Designing a minibinder for a Cytophagales STAS/SEC14 domain protein

The target is a STAS/SEC14 domain-containing protein from Cytophagales, and the sequence used here may be just one domain of it. The binder is a 77-residue minibinder built from helices. Everything below is computed, not measured: the structures are predicted, and each change in binding reflects how a structure prediction model scores the interface of that variant.

Target sequence: MILYQKPYLTIEHDESLSCLIQRWKGFATSDQFREGIKQSVLYFEEKKINKLISDTKDFAVVKKDDTDWVASHATPIMVKNGLKYMAFILPTNVFTQVSVNNFKSKADDILQIQYFDDYSKAIHWLSSL

Starting binder sequence: NEPLTPEQLEQFARFYFRLADFVDEFAEAKEGGRDTEREKRKIIAALEEAREAYRGTPEFYASVEATLDWTLRQLAQ

In the starting design, helix 1 of the binder does much of the work. Its Phe12, Phe15, Tyr16 and Leu19 lean on a greasy patch of the target formed by Val61, Val94, Phe95 and Val98. Further along the same helix, Asp24 forms a salt bridge with the target's Lys63 and a hydrogen bond to the backbone of Ser30, while Phe26 and Ala27 sit near target residues Phe27 to Thr29. Helix 3 adds a second line of contact, with Phe60 and Ser63 at Val94 and Trp70 covering the loop around Asp58 to Ala60. Each mutant below is compared with the best design so far.

1. For the mutant carrying Phe15→Met + Tyr16→Lys, association with the target is predicted to be strongly disfavored relative to the best design so far, which stays unchanged. Both residues are on helix 1. Phe15 rests on the target's Phe95, while Tyr16 touches Val61, Phe95 and Val98 and hydrogen-bonds to Ser99. With Met15 and Lys16 the model gives no placement worth trusting, so the new contacts can't be read. A likely factor is that lysine puts a charge where an aromatic ring had greasy neighbors.

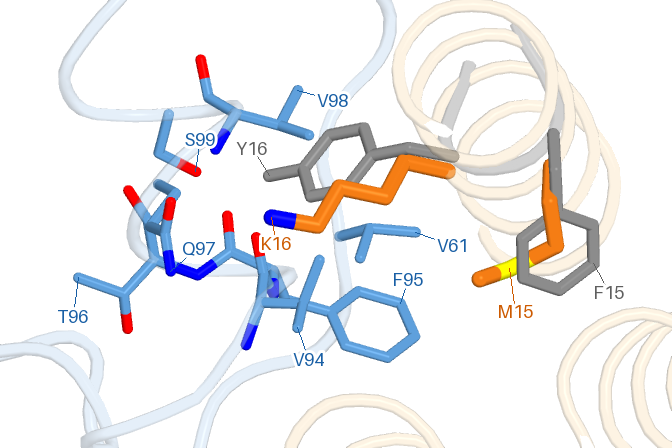
Close-up of Phe15→Met and Tyr16→Lys, with the mutant laid onto the earlier design's pose: old side chains in gray, new ones in orange, and target residues including Val61, Phe95, Val98 and Ser99 in blue. In every panel, a dashed line is a polar contact in that particular model; the discussion ignores those that don't recur across predictions.

2. Leu19→Met + Glu59→Arg is computed to make the binder far less sticky toward the target than the best design so far, so neither substitution is kept. Leu19, on helix 1, touches the target's Val61 and Phe95; Met19 keeps only Val61. Glu59, on helix 3, lies against Val94, and Arg59 finds no lasting partner. Nearby, Phe12 loses Val94, Phe15 loses Phe95 and Tyr16 loses Val98, though Thr67 gains a hydrogen bond to Asn93. The drop probably reflects this wider loss of greasy contact, and the pair can't be split into separate effects.

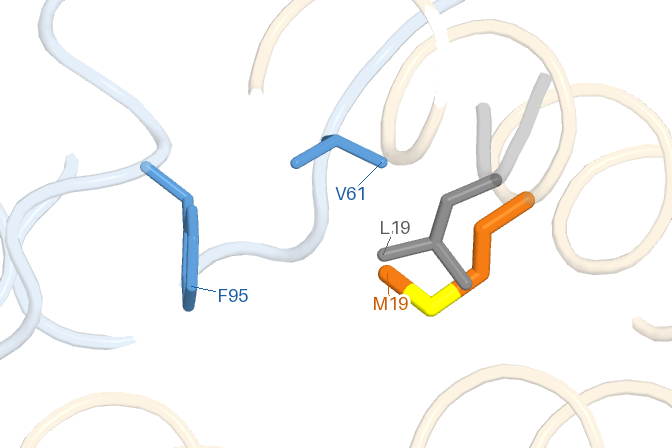
Close-up of Leu19→Met with the target's Val61 and Phe95.

3. Phe17→Glu + Ala20→Ser likely favors complex formation, with the mutant predicted to bind better than the best design so far; both substitutions are carried forward. Phe17, on helix 1, covers the target's Lys64, Val98 and Asn102, whereas Glu17 has no steady contact. Ser20 keeps Ala20's contact with Val61 and trades Val62 for Lys63. Around them, Phe12 reaches Val98, Tyr16 hydrogen-bonds to the backbone of Val62 and Ala27 meets Phe27, while Ala13 loses Val98 and Ser63 loses Asn93 and its hydrogen bond to the backbone of Val94. One plausible reading is that small, polar Ser20 suits a spot beside a lysine, but the gain belongs to the pair.

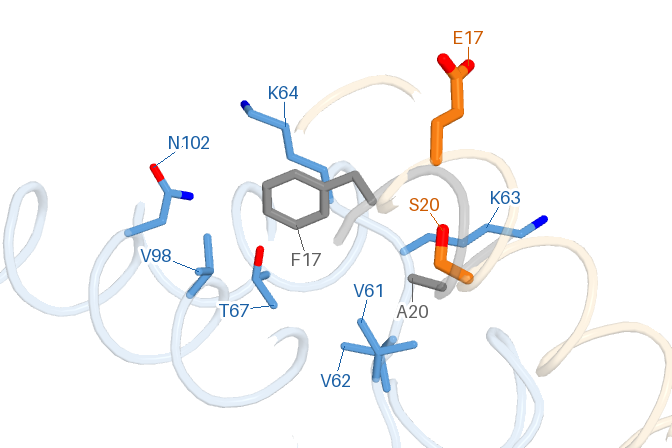
Close-up of Phe17→Glu and Ala20→Ser, with target residues including Val61, Lys63, Lys64, Val98 and Asn102.

4. Versus the best design so far, Asp24→Gly + Phe60→Gly is predicted to bind about equally well, and the best design is left as it was. On helix 1, Asp24 holds the target's Lys63 through a salt bridge and Ser30 through a hydrogen bond to its backbone; Gly24 has no side chain to do either. On helix 3, Phe60 only grazes Val94, and Gly60 doesn't reach it. Tyr16 gains a hydrogen bond to the backbone of Lys64, while Leu19 loses Val61. Perhaps these shifts balance out, or perhaps the Asp24 contacts matter less to the prediction than they appear to.

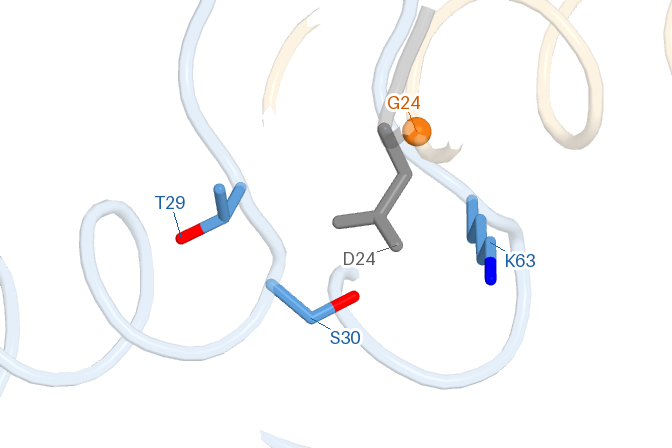
Close-up of Asp24→Gly with the target's Thr29, Ser30 and Lys63.

5. The verdict on Leu19→Met + Ser20→Asp is a large predicted reduction in binding, and the best design so far stands. Both positions are on helix 1. Met19 gives up the target's Val61 and Phe95 and touches Phe27 instead. Asp20 looks busy: it forms a salt bridge with Lys63 and hydrogen bonds to Ser30, including its backbone. Yet the whole binder now sits differently on the target. The new polar contacts don't explain the drop; if anything, they show that a well-satisfied charge is no guarantee of a favorable prediction.

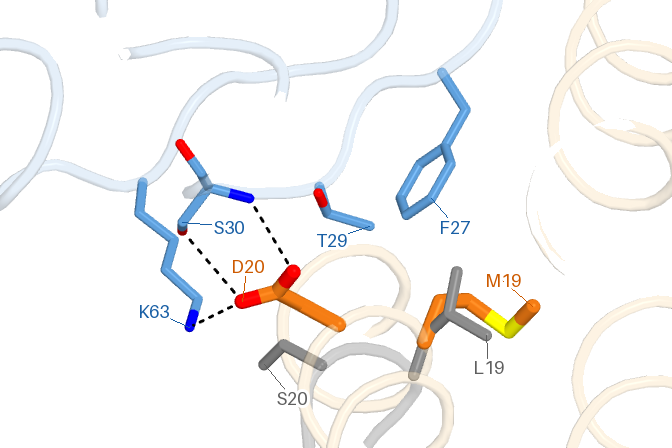
Close-up of Leu19→Met and Ser20→Asp, with the old binder laid onto the new pose and the target's Phe27, Thr29, Ser30 and Lys63 drawn.

6. For the mutant carrying Tyr16→His + Val64→Thr, association with the target is predicted to be strongly disfavored relative to the best design so far, which remains in place. Tyr16 is a hub on helix 1, touching the target's Val61, Lys64 and Phe95 and hydrogen-bonding to Ser99 and to the backbone of Val62. The binder's Val64, on helix 3, only brushes Val94. The model can't place the mutant reliably, so the fate of these contacts is unknown. Histidine keeps a ring, but a smaller and more polar one, which may fill this greasy site less well.

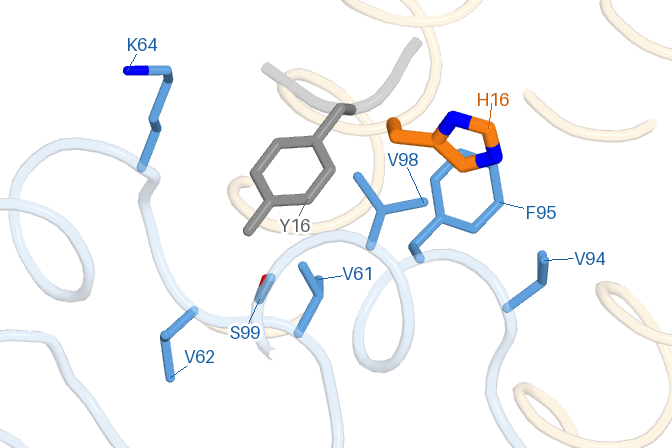
Close-up of Tyr16→His, with the mutant laid onto the earlier design's pose and target residues including Val61, Val62, Lys64, Phe95 and Ser99 drawn.

7. Val23→Leu + Glu31→Asp is computed to make the binder far less sticky toward the target than the best design so far, and neither substitution is adopted. On helix 1, Val23 lies against the target's Val61, and further along Glu31 hydrogen-bonds to Gln32. Both changes are gentle on paper: leucine is still greasy and aspartate still negative. The predicted pose is too uncertain to show what becomes of either contact. Side-chain size is the main thing that changes, so a tight fit at one or both positions is a reasonable guess.

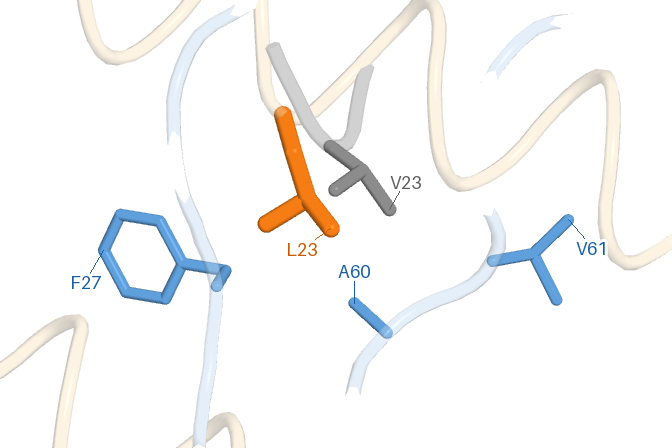
Close-up of Val23→Leu with the target's Phe27, Ala60 and Val61.

8. Leu19→Met + Ala27→Lys likely disfavors complex formation, with a large predicted loss against the best design so far, which is retained. Leu19 touches the target's Val61 and Phe95. Ala27, two turns along helix 1, nestles against Phe27, Ala28 and Thr29. No dependable pose comes back for the mutant. Lysine is much longer than alanine and charged, so crowding at position 27 is a fair suspicion, but Met19 changes at the same time and the two can't be told apart.

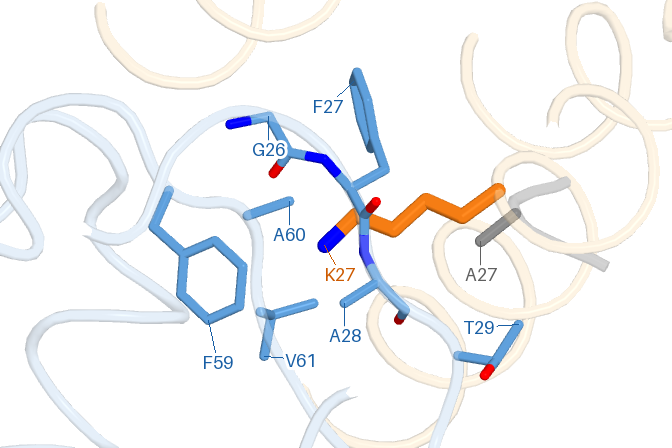
Close-up of Ala27→Lys, with the mutant laid onto the earlier design's pose and target residues including Phe27, Ala28 and Thr29 drawn.

9. Versus the best design so far, Glu28→Met + Leu47→Asn is predicted to bind far worse, and the best design doesn't change. Met28, on helix 1, still touches the target's Thr29 as Glu28 does. On helix 2, Leu47 rests on Phe95, a contact Asn47 fails to keep. The binder shifts: Phe15 and Leu19 also lose Phe95, and Thr67 loses Asn93, while Lys30 reaches Phe27, Trp70 reaches Pro91 and Gln74 reaches Gly26. Polar asparagine is probably a poor partner for a phenylalanine, which would fit the thinning around Phe95.

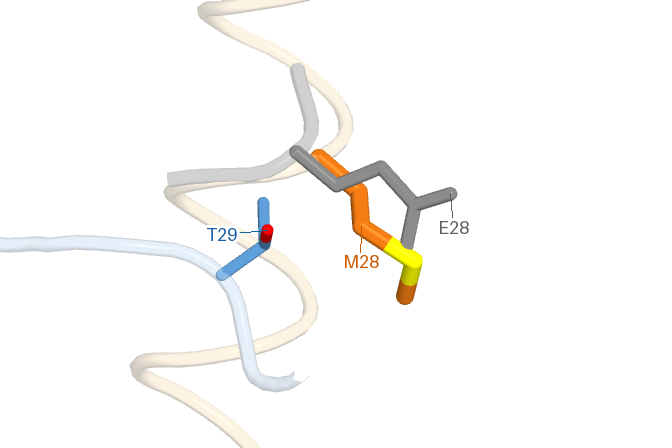
Close-up of Glu28→Met with the target's Thr29.

10. The verdict on Ser20→Trp + Asp24→Trp is a large predicted reduction in binding, so the best design so far carries on without them. Ser20 touches the target's Val61 and Lys63; Asp24, one turn later on helix 1, bridges to Lys63 and hydrogen-bonds to the backbone of Ser30. The mutant's pose is too unsure to interpret. Because Asp24→Gly also gave up those polar contacts, in a pair predicted to be on par, the bulk of the tryptophans seems a likelier problem than the lost charge.

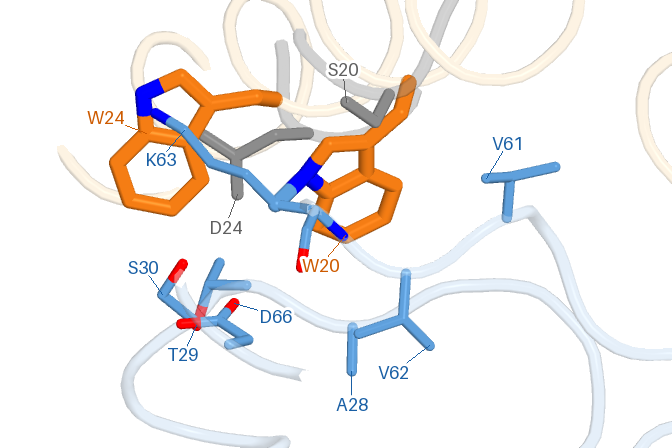
Close-up of Ser20→Trp and Asp24→Trp, with target residues including Ser30, Val61 and Lys63.

11. For the mutant carrying Leu47→Phe + Phe60→Trp, association with the target is predicted to be strongly disfavored relative to the best design so far, which holds its place. Phe47, on helix 2, still touches the target's Phe95, and Trp60, on helix 3, settles more firmly on Val94 than Phe60 does. The one listed loss is Trp70's contact with Thr92. These contacts don't account for so large a drop, though both new side chains are bigger and may strain the fit.

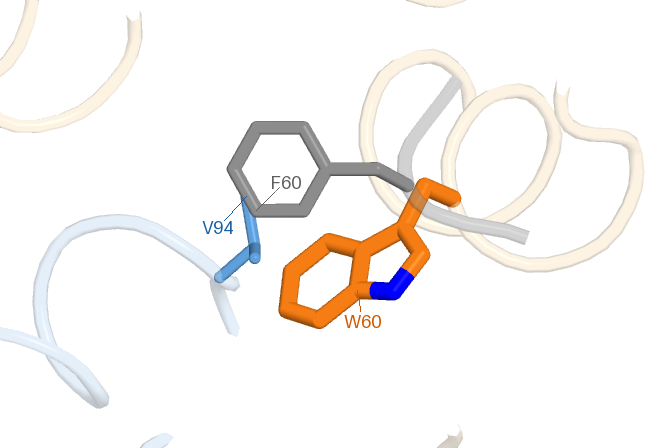
Close-up of Phe60→Trp with the target's Val94.

12. Phe26→Arg + Leu47→Phe is computed to make the binder far less sticky toward the target than the best design so far, and both substitutions are dropped. Phe26, on helix 1, lies against the target's Phe27, ring near ring, while Leu47 on helix 2 meets Phe95. The model offers no believable pose for the mutant. Arginine swaps a greasy ring for a charged chain, which plausibly suits Phe27 less well, but Phe47 may share the blame.

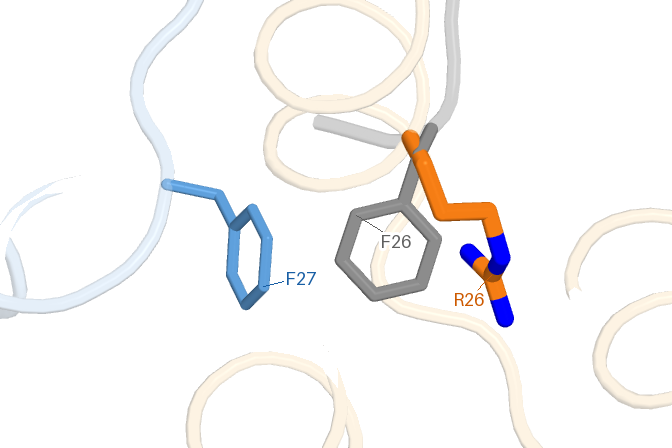
Close-up of Phe26→Arg, with the mutant laid onto the earlier design's pose and the target's Phe27 drawn.

13. Phe26→Arg + Glu28→Arg likely disfavors complex formation, with a large predicted loss against the best design so far, which stays put. Phe26 meets the target's Phe27, and Glu28 touches Thr29. In the starting design Glu28 also sits close to Asp31, of like charge, so an arginine there could look like a repair. The prediction shows no such benefit, and the pose is too doubtful to say where either arginine goes. Losing the aromatic ring at position 26 is again a plausible contributor.

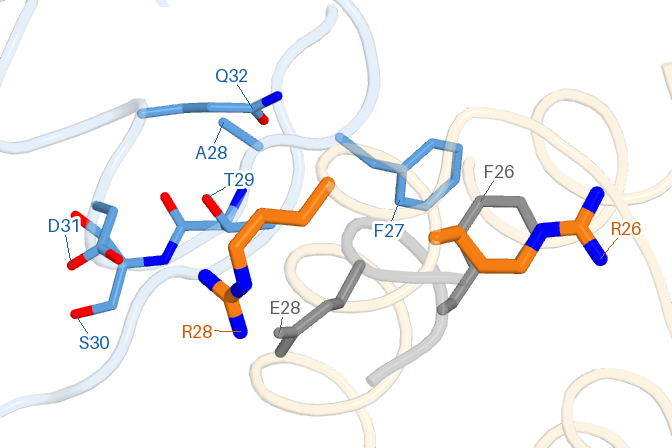
Close-up of Phe26→Arg and Glu28→Arg, with the mutant laid onto the earlier design's pose and target residues including Phe27, Thr29 and Asp31 drawn.

14. Versus the best design so far, Ala27→Gly + Glu31→Ile is predicted to bind far worse, and the best design is untouched. Ala27 touches the target's Phe27, Ala28 and Thr29; Gly27 merely skims Thr29. Glu31's hydrogen bond to Gln32 disappears, and Ile31 makes only faint contact with Thr29 and Gln32. Val23 also loses Val61. Glycine has no side chain to offer and isoleucine's can't hydrogen-bond, so a weaker hold along this stretch of helix 1 is a sensible inference.

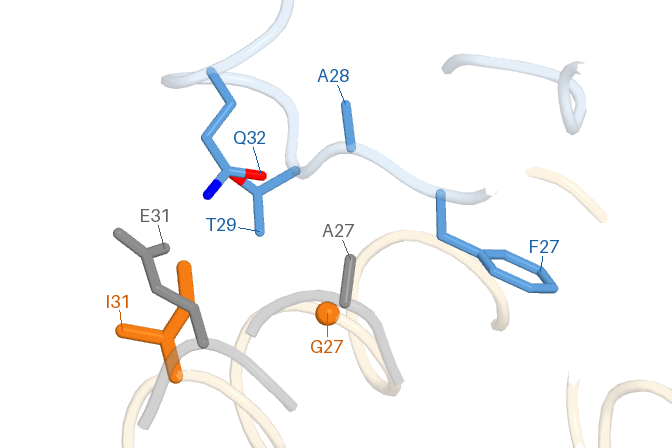
Close-up of Ala27→Gly and Glu31→Ile with the target's Phe27, Ala28, Thr29 and Gln32.

15. The verdict on Phe26→Trp + Leu47→Tyr is a large predicted reduction in binding, leaving the best design so far as it was. Phe26 faces the target's Phe27 from helix 1, and Leu47 faces Phe95 from helix 2. Both replacements are aromatic, so neither is an obvious mismatch for a phenylalanine. With no trustworthy pose, the contacts can't settle the matter; the extra size of both side chains is one possible cause.

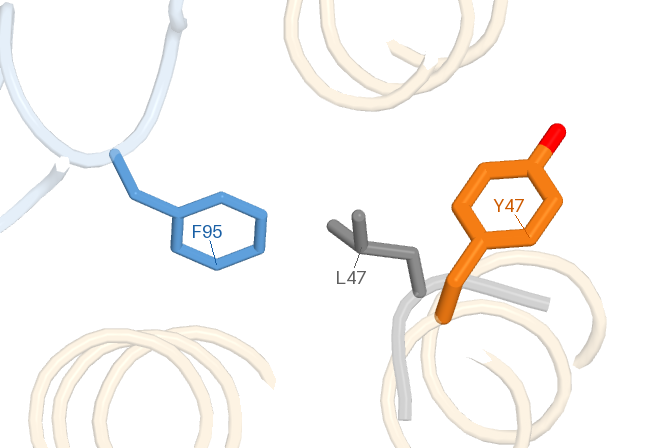
Close-up of Leu47→Tyr, with the mutant laid onto the earlier design's pose and the target's Phe95 drawn.

16. For the mutant carrying Leu47→Gln + Leu75→Ala, association with the target is predicted to be strongly disfavored relative to the best design so far, which is kept. Leu47 touches the target's Phe95, and Leu75, near the end of helix 3, touches Phe27. The mutant's pose is not reliable enough to trace either contact. Glutamine is polar and alanine is small, so both changes probably take greasy surface away from a phenylalanine, and either could matter.

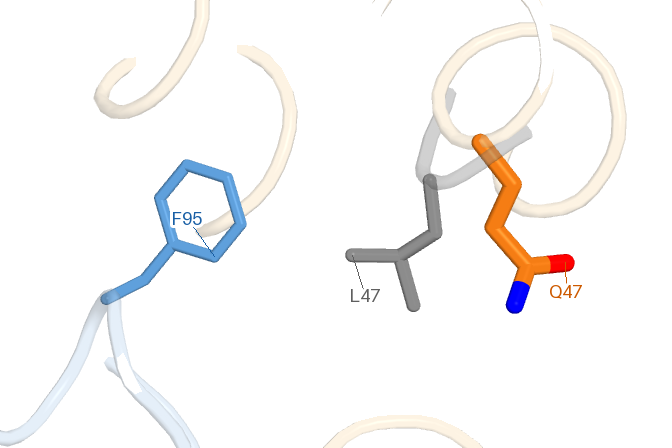
Close-up of Leu47→Gln, with the mutant laid onto the earlier design's pose and the target's Phe95 drawn.

17. Asp24→Asn + Phe26→Tyr is computed to make the binder stickier toward the target than the best design so far, and both substitutions are taken up. Asn24 loses the salt bridge with the target's Lys63 but still touches it, and keeps the hydrogen bond to the backbone of Ser30. Tyr26 stays against Phe27. Tyr16 gains a hydrogen bond to the backbone of Lys64, while Leu19 loses Val61. Both replacements stay close in size and shape to the originals, which may be why the local contacts survive. Which of the two helps more is unknown.

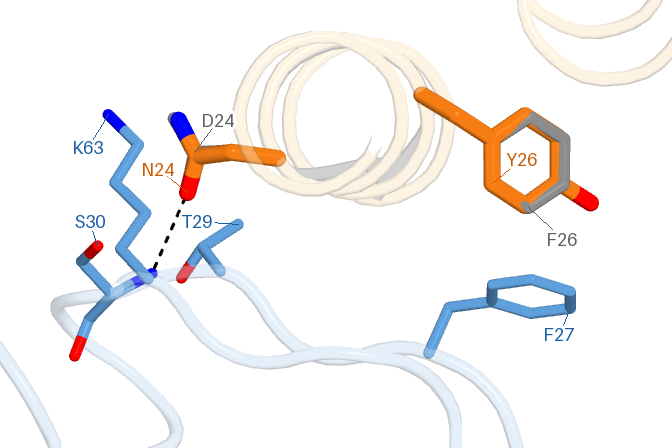
Close-up of Asp24→Asn and Phe26→Tyr with the target's Phe27, Thr29, Ser30 and Lys63.

This last mutant is the best design overall, predicted to bind better than the start. It differs from it by Phe17→Glu, Ala20→Ser, Asp24→Asn and Phe26→Tyr.

Final binder sequence: NEPLTPEQLEQFARFYERLSDFVNEYAEAKEGGRDTEREKRKIIAALEEAREAYRGTPEFYASVEATLDWTLRQLAQ

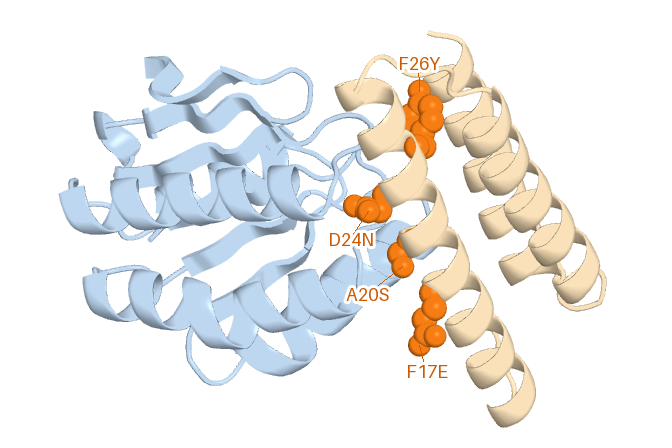
The whole final complex, with the target in pale blue, the binder in pale orange and the side chains that differ from the start as orange spheres.

What does this target seem to want? The predictions favor a greasy, closely fitted core around its Val61, Val94, Phe95 and Val98. Binder residues Phe12, Phe15, Tyr16 and Leu19 supply it from helix 1, with Leu47 helping from helix 2. Tyr16 looks especially valuable because it combines an aromatic ring with hydrogen bonds, and neither lysine nor histidine was predicted to replace it. Leu19→Met and every substitution tried at Leu47, whether polar or aromatic, came with a large predicted loss. Each was tested alongside another change, so the safe advice is to leave these positions alone rather than to treat any one as proven essential.

Beside the target's Lys63 and Ser30, the predictions favor modest polar side chains: serine at position 20 and asparagine at 24. A full negative charge at 24 doesn't appear necessary, and tryptophan at both positions together is best avoided. Against the target's Phe27, an aromatic residue of moderate size suits position 26: tyrosine appears in a favored pair, while arginine and tryptophan appear only in disfavored ones. Next to it, Ala27 is best kept small but not reduced to glycine, and Val23, Glu28 and Glu31 are best left as they are.

On helix 3, Trp70 covers the target's Asp58 to Ala60 and was never varied, so its importance is untested. Phe60 looks more forgiving, since glycine there was part of a pair predicted to be on par. Position 17 can apparently do without its greasy contact, as glutamate there belongs to a favored pair. The broader lesson is to protect the greasy core, make small and polar adjustments around it, and be wary of bulk or charge, even when a new contact looks attractive.